The starting design is a nanobody that sits against helices and loops of a HigA family addiction module antidote protein from Sutterella, touching it mainly through CDR2 and CDR3.

Target: MAQQNKGKGRSRRSGSGSTKGQNTLQHPGAVLAQILEDTPTALAAKWFSLSEAELLAVLEGRAPMTAAMAQQAGAVFGTGSAPWLEMQSAWDAAHAETNAPQH

Starting nanobody: EVQLVESGGGLVQPGGSLTLSCAASGSTVSFYEMAWYRQAPGKKRELVAGISRGGLRYYMDSVKGRFTISRDNAKNSVYLQMNSLRAEDTAVYYCTAKRVDARTLGIYHYWGQGTLVTVSS

This is the structural model for those sequences.
């Protein structure tokens, strides 16, 4: 257990050391999972008008964050929906192994 | 950066009430999701109640109906009214402020030093 905490500053953004290296694109669900780390899933699912299973699928990167979810995340966390939509779009672009048209 | 100072903890009998206060400085409480967490000896810290940045108030099921979170922007403070206290509410209570950066979605989570609540006969 280390220090996850007494180490002030560590665990969240003071984990510091990685290369900036977080330049890899993340699924927006991964970021949402970090924000919701201490929030019971059943409670968070109600915020998004989802079942727990639907929310977990997004948090685990198995389903996309929809525009409706992005709007709700933007309202609940005060970020607006744009950064969520941009992250999902960037994820989709980086993982679009099909050449199917996407509009 | 926001600094948070809790107060109002103490010893109280089962069934009693207590109000915890959290005074913020360095930034305004309305910019953050404000929440109370608690940690009982030997247990993990757990969320108790919060107010999202968008104003949504929420509670753990075990405290719903007994605890009320509120925010006073003029005093830059957050409160936790705790009624019908039980022995299992004994814990150190922490006020927290969390924000998500709108550009990077980075998460900043700030903690107070904690205030002890003991519910005991």
């Amino acid at each position: 257990m280390a220090q996850q905490n007494k180490g002030k500053g560590r665990s969240r953004r003071s984990g510091s050391g990685s290369t900036k290296g977080q330049n890899t694109l993340q699924h927006p669900g991964a970021v949402l999972a970090q924000i919701l780390e201490d929030t019971p899933t059943a409670l968070a699912a109600k915020w998004f008008s989802l079942s727990e299973a639907e929310l977990l699928a997004v948090l685990e990167g198995r389903a996309p964050m929809t525009a409706a979810m992005a709007q709700q995340a933007g309202a609940v966390f005060g970020t607006g929906s744009a950064p969520w939509l941009e992250m999902q779009s960037a994820w989709d672009a980086a993982h679009a192994e099909t050449n199917a048209p996407q509009h | 950066e926001v600094q948070l100072v809790e107060s109002g903890g103490g010893l109280v009998q089962p069934g009693g009430s207590l109000t915890l206060s959290c005074a913020a400085s360095g930034s305004t409480v309305s910019f953050y999701e404000m929440a109370w967490y608690r940690q009982a000896p030997g247990k993990k810290r757990e969320l108790v109640a919060g107010i999202s940045r968008g104003g949504l108030r929420y509670y753990m099921d075990s405290v719903k109906g007994r605890f009320t979170i509120s925010r006073d922007n003029a005093k830059n403070s957050v409160y936790l009214q705790m009624n019908s206290l039980r022995a299992e509410d004994t814990a150190v209570y922490y006020c927290t402020a969390k924000r998500v950066d709108a550009r990077t979605l980075g998460i900043y989570h700030y903690w107070g030093q904690g205030t002890l609540v003991t519910v005991s006969s």

All structures and outcomes here are computed predictions, untested by experiment. Numbering is sequential along each chain, not by an antibody scheme, and residues are the nanobody's unless marked as the target's.

In CDR2, Leu56 and Tyr58 lean on target Trp47, while Ser52 and Arg53 cover target Val76 to Gly78. In CDR3, Lys98 hydrogen-bonds to the backbone of target Ile35, and Leu105 nestles among target Val31, Thr79, Pro83, Trp84 and Met87. Each round mutates the reference, the best design so far.

Q: Ile107 rests on target Gln34 and Ile35, and Tyr108 grazes target Arg12. What do p.Ile107Ala and p.Tyr108Glu do?

A: The predicted effect is negative. No reliable pose emerges, so contacts cannot explain it.

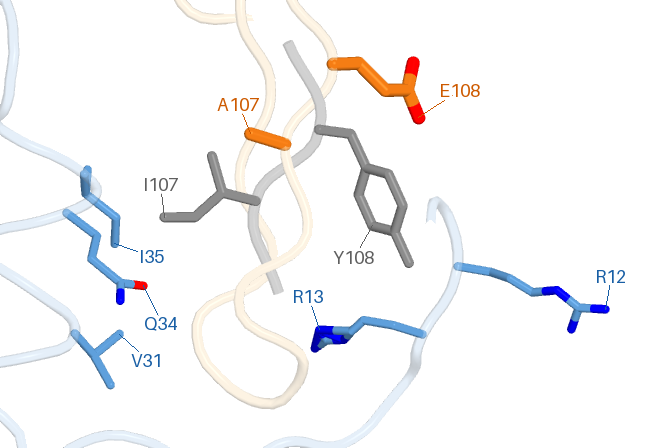
Mutations p.Ile107Ala and p.Tyr108Glu near target Arg12, Gln34 and Ile35, with old side chains gray, new ones orange and target residues blue. Throughout, dashed lines are the polar contacts of just the one model drawn; only those that persist from model to model count as bonds in the text.

Q: His109 brushes target Asp38. What if p.His109Asp accompanies p.Tyr108Glu?

A: Again the prediction is negative, with no dependable pose. Repulsion between Asp109 and target Asp38 is one possibility.

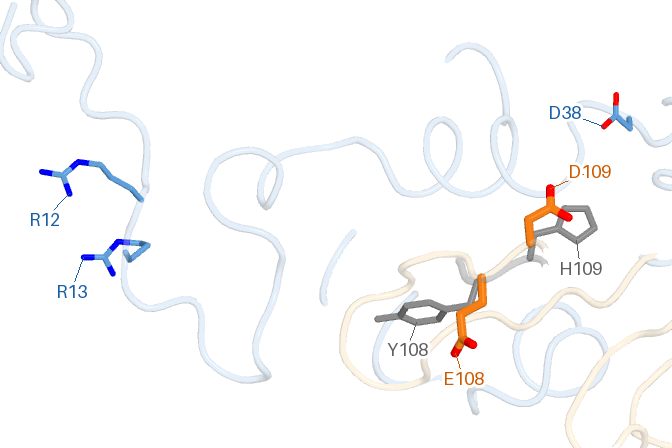
Mutations p.Tyr108Glu and p.His109Asp near target Arg12, Arg13 and Asp38.

Q: Glu33 has no steady partner, while Ile107 touches target Gln34 and Ile35. How do p.Glu33Met and p.Ile107Thr fare?

A: Their predicted effect is positive, and both enter the reference. Met33 lies against target Trp47 and Phe77, Thr107 retains target Ile35, and Arg53 and Gly54 form backbone hydrogen bonds with target Val76 and Ala75, respectively. Methionine plausibly suits the aromatic surface better than a charge, though neither mutation is tested alone.

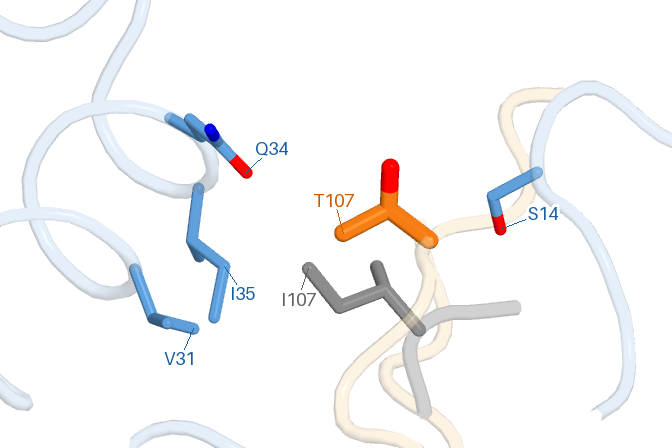
Mutation p.Ile107Thr beside target Gln34 and Ile35.

Q: Besides those backbone bonds, Arg53 contacts target Phe77 and Gly78. What follows from p.Arg53Trp and p.Gly54Tyr?

A: A negative effect is predicted. Trp53 keeps only target Gly78, and the backbone bonds disappear, suggesting that this bulky pair fits poorly.

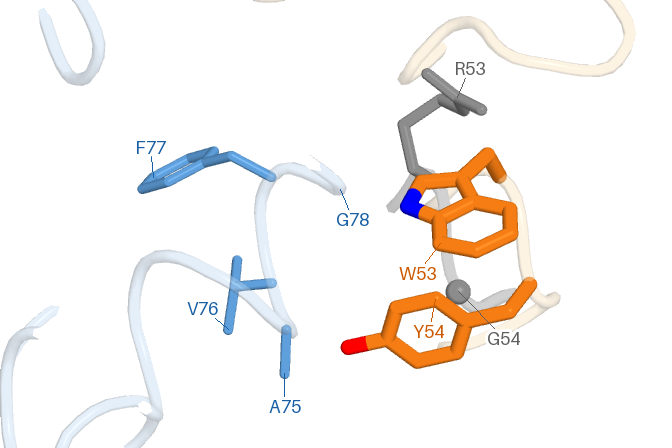
Mutations p.Arg53Trp and p.Gly54Tyr by target Ala75 to Gly78, with the old binder overlaid on the new pose.

Q: Leu56 touches target Trp47, and Lys98 bonds to target Ile35. What about p.Leu56Val with p.Lys98Arg?

A: The predicted effect is strongly negative. Arg98 keeps the bond, but the pose shifts, Val56 loses contact and Gly54 releases target Ala75. Valine may be too short to reach the tryptophan.

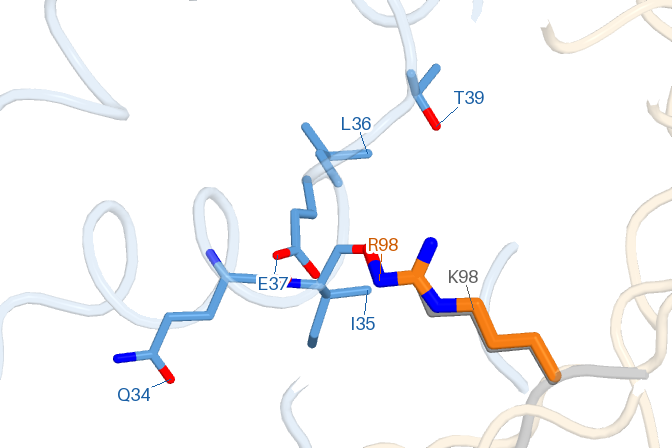
Mutation p.Lys98Arg near target Ile35 and Glu37.

Q: Gly106 skims target Ser14, and Tyr108 now rests on target Arg12. What comes of p.Gly106Ala and p.Tyr108Ser?

A: The pair has a positive predicted effect and is carried forward. The pose shifts, but neither new residue holds a steady contact, leaving the gain unexplained.

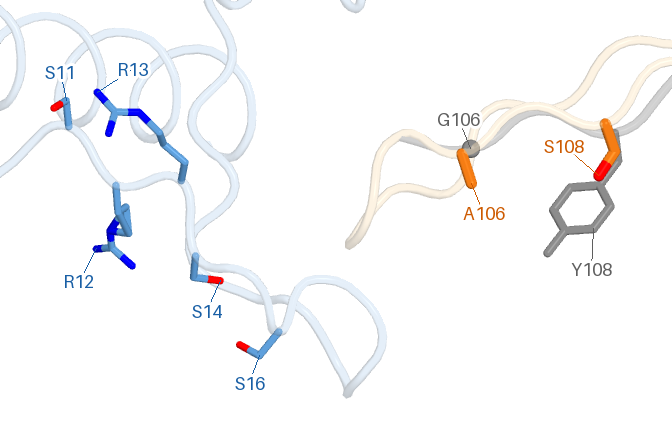
Mutations p.Gly106Ala and p.Tyr108Ser near target Arg12 and Ser14.

Q: Met33 covers target Trp47 and Phe77, while Thr104 has no lasting contact. How do p.Met33Glu and p.Thr104Asn compare with the reference?

A: They come out strongly negative in the prediction. Glu33 hardly reaches the rings, Asn104 stays free, and CDR2 loses its backbone bonds as the pose moves. A carboxylate probably suits this nonpolar patch poorly.

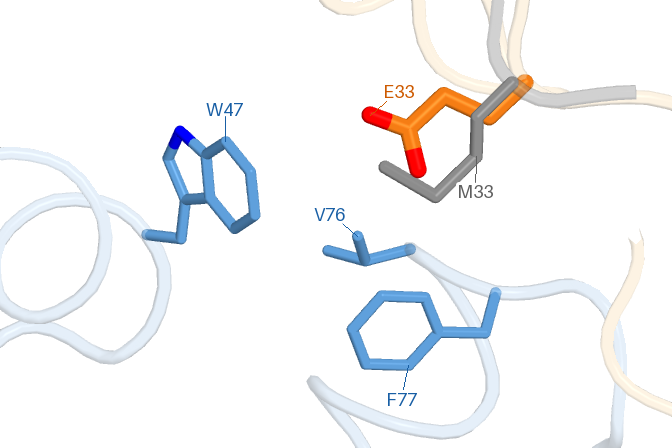
Mutation p.Met33Glu beside target Trp47, Val76 and Phe77.

Q: Arg53 and Gly54 pair with the backbone of target Val76 and Ala75. What happens with p.Arg53Thr and p.Gly54Phe?

A: The predicted effect is negative. In a shifted pose, Thr53 hydrogen-bonds to that backbone and Phe54 touches target Ala75. Losing the arginine's packing against target Phe77 and Gly78 may outweigh this.

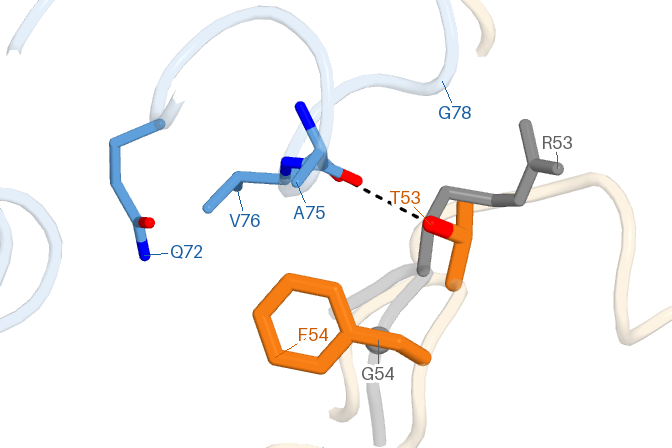
Mutations p.Arg53Thr and p.Gly54Phe by target Ala75 and Val76, with the old binder overlaid on the new pose.

Q: Arg53 meets target Val76 to Gly78, Lys98 bonds to target Ile35, and Leu105 fills the patch around target Trp84. What do p.Arg53Val, p.Lys98Phe and p.Leu105Ile bring?

A: Together they have a negative predicted effect. The pose shifts and Val53 preserves its contacts, but Phe98 trades the hydrogen bond for packing, and Ile105 reaches only target Val31 and Met87. Either loss could matter.

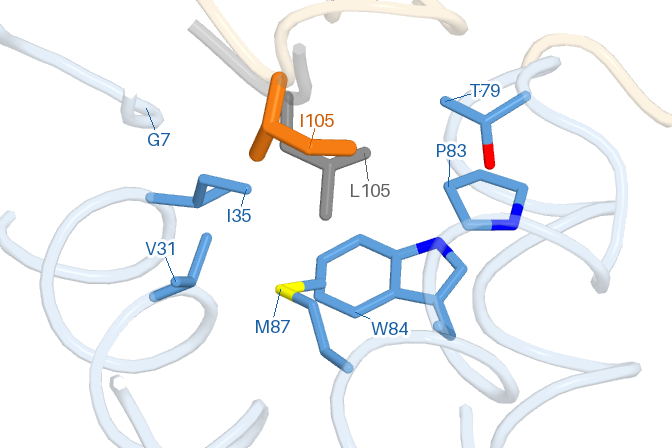
Mutation p.Leu105Ile among target Val31, Trp84 and Met87.

Q: Gly54 and Lys98 bond to the target's backbone, and Leu105 occupies its patch. What of p.Gly54Ala, p.Lys98Arg and p.Leu105Arg?

A: The prediction is strongly negative, and the binder cannot be placed reliably. Charge in the leucine's hydrophobic site is a plausible cause.

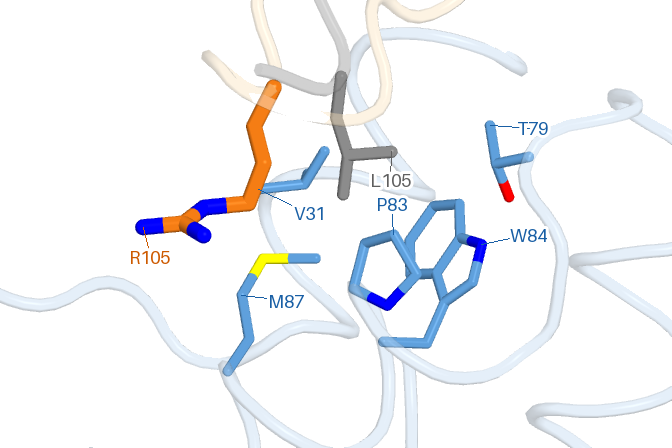
Mutation p.Leu105Arg among target Val31, Pro83 and Trp84.

Q: Met33 lies on target Trp47 and Phe77, and Thr107 grazes target Ile35. Where do p.Met33Glu and p.Thr107Ser lead?

A: They lead to a negative predicted effect. Both new residues make only glancing contact, and Gly54 loses its backbone bond. Poorer coverage of the aromatic rings again seems likely to contribute.

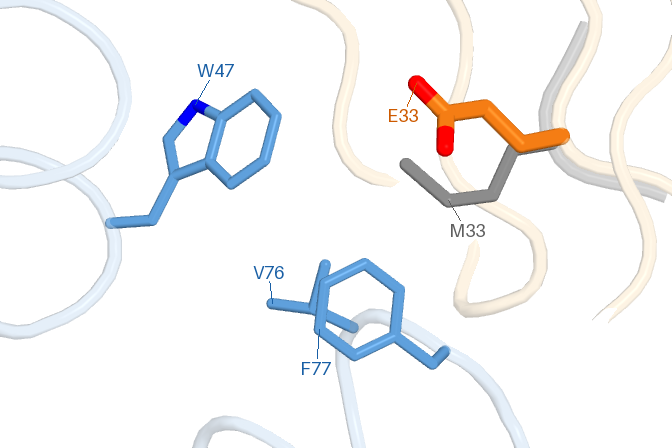
Mutation p.Met33Glu facing target Trp47 and Phe77.

Q: Ser52 sits against target Val76, and Thr107 brushes target Ile35. How do p.Ser52Arg and p.Thr107Asp turn out?

A: The predicted effect is roughly neutral, so the reference stays. As the pose shifts, Arg52 adds target Trp47 and Asp107 makes a backbone bond with target Ser11, while Gly54 and Leu56 lose their partners. Gains and losses may cancel.

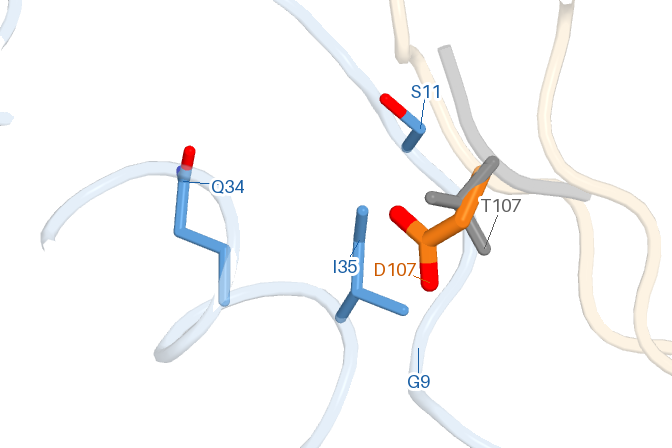
Mutation p.Thr107Asp near target Ser11 and Ile35, with the old binder overlaid on the new pose.

Q: Gly54 bonds to target Ala75, and Leu105 lies by target Trp84. What results from p.Gly54Arg and p.Leu105Arg?

A: A strongly negative effect is predicted, without a trustworthy pose. The hydrophobic patch may reject arginine, though that mutation is never isolated.

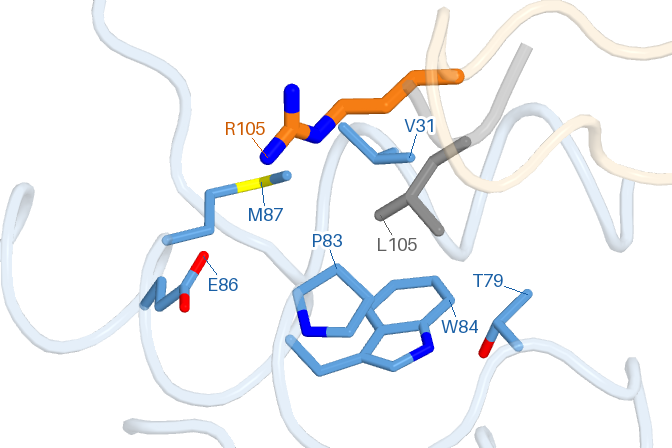
Mutation p.Leu105Arg near target Trp84 and Met87, with the variant overlaid on the earlier pose.

Q: Arg53 lines target Val76 to Gly78, and Leu105 contacts target Val31, Thr79, Pro83 and Trp84. What about p.Arg53Asp with p.Leu105Trp?

A: The predicted effect is strongly negative. Trp105 keeps the patch and adds target Met87, but the pose shifts and positions 52 to 54 lose their hold. That points tentatively to the aspartate.

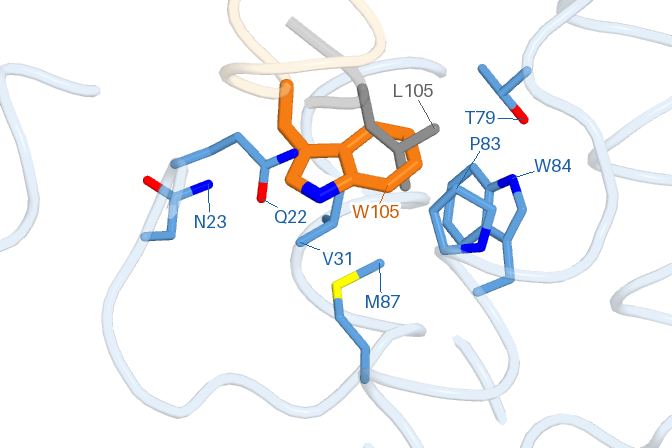
Mutation p.Leu105Trp among target Val31, Trp84 and Met87.

Q: Met33 covers the target's aromatic rings, and Ala102 touches target Thr79. What do p.Met33Glu and p.Ala102Pro do?

A: This prediction is strongly negative. In an altered pose, Glu33 merely skims the rings, and Pro102 leaves target Thr79 to graze target Pro83. Both sites appear less well packed.

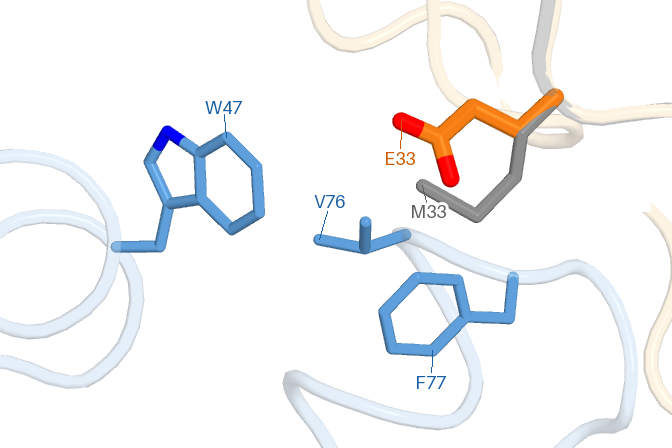
Mutation p.Met33Glu by target Trp47 and Phe77, with the old binder overlaid on the new pose.

Q: Tyr58 leans on target Leu43 and Trp47, and Asp101 brushes target Thr79. How do p.Tyr58Glu and p.Asp101Pro fare?

A: Their predicted effect is strongly negative. The pose shifts, Glu58 keeps its neighbors and adds target Lys46, and Pro101 has no steady contact. Glutamate may replace the ring poorly, or proline may distort CDR3.

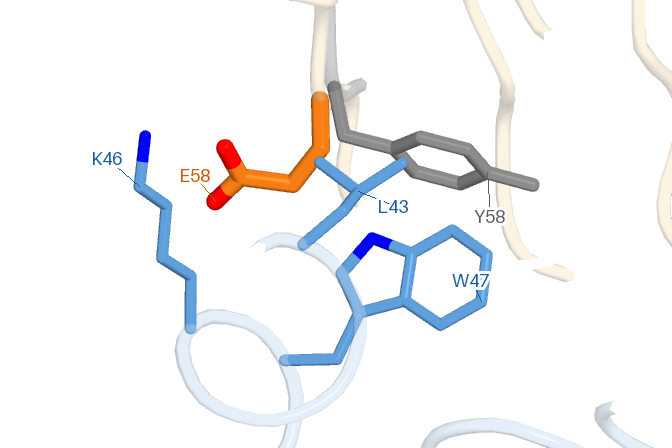
Mutation p.Tyr58Glu beside target Leu43, Lys46 and Trp47.

Q: Arg53 and Gly54 run along target Ala75 to Gly78. What follows from p.Arg53Tyr and p.Gly54Asn?

A: A positive effect is predicted, and both join the reference. The backbone bonds survive, Tyr53 covers target Phe77 and Gly78, and Asn54 adds packing against target Ala75. The pair seems to add surface without disturbing the loop.

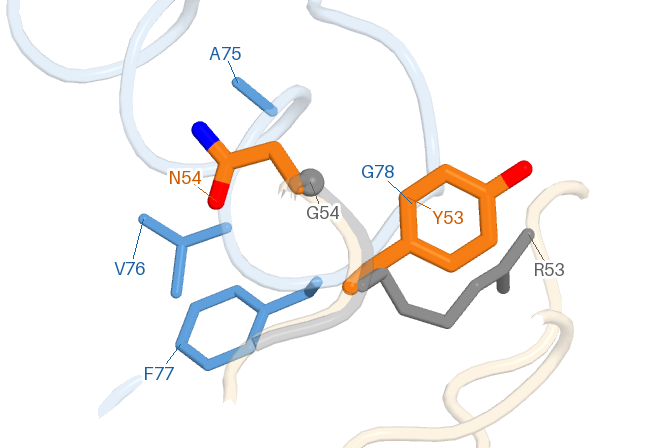
Mutations p.Arg53Tyr and p.Gly54Asn along target Ala75 to Gly78.

Q: Ser52 touches target Val76, Tyr58 meets target Leu43 and Trp47, and His109 lacks a steady partner. What comes of p.Ser52Ala, p.Tyr58Phe and p.His109Arg?

A: The predicted effect is positive, and all are kept. Ala52 and Phe58 retain their contacts without hydroxyls, while Arg109 forms salt bridges with target Glu37 and Asp38. Lys98 also pairs with target Glu37, and Asp61 with target Lys46. Better charge matching probably helps, although no single mutation can take the credit.

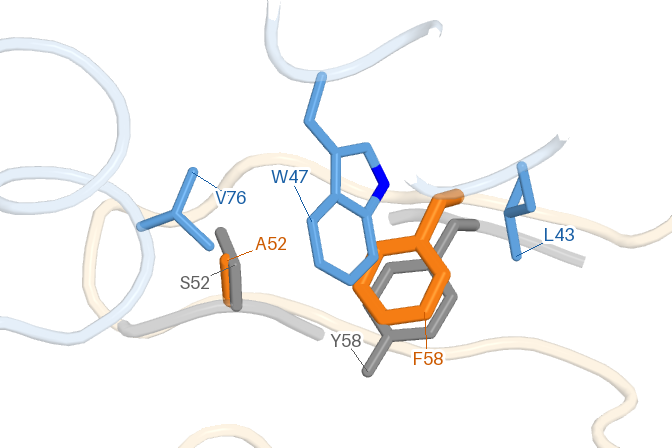
Mutations p.Ser52Ala and p.Tyr58Phe near target Leu43, Trp47 and Val76.

This reference is the best design overall, with a confidently modelled interface and a large predicted gain over the start. It carries p.Glu33Met, p.Ser52Ala, p.Arg53Tyr, p.Gly54Asn, p.Tyr58Phe, p.Gly106Ala, p.Ile107Thr, p.Tyr108Ser and p.His109Arg.

Final nanobody: EVQLVESGGGLVQPGGSLTLSCAASGSTVSFYMMAWYRQAPGKKRELVAGIAYNGLRFYMDSVKGRFTISRDNAKNSVYLQMNSLRAEDTAVYYCTAKRVDARTLATSRYWGQGTLVTVSS

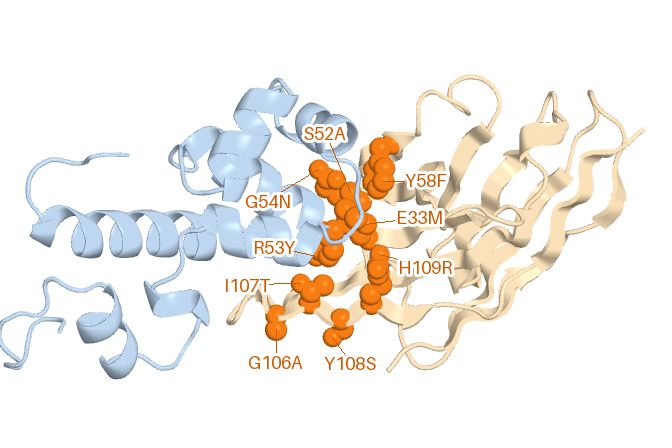
The final complex, with the target pale blue, the binder pale orange and side chains that differ from the start as orange spheres.

For this target, the predictions favor nonpolar side chains over target Leu43, Trp47 and Phe77, as Met33, Leu56 and Phe58 provide. They favor a CDR2 that pairs with the backbone of target Ala75 and Val76 while packing alongside it, as Tyr53 and Asn54 do. In CDR3, they favor keeping Val100 and Ala102 against target Thr79, leucine at 105 in the patch around target Trp84, and positive Lys98 and Arg109 by the target's acidic Glu37 and Asp38.

Judging from mutations made in combination, they disfavor acidic residues at binder positions 33, 53, 58, 108 and 109, arginine at 98 or 105, aromatic rings at 54, a shorter side chain at 56, and proline at 101 or 102.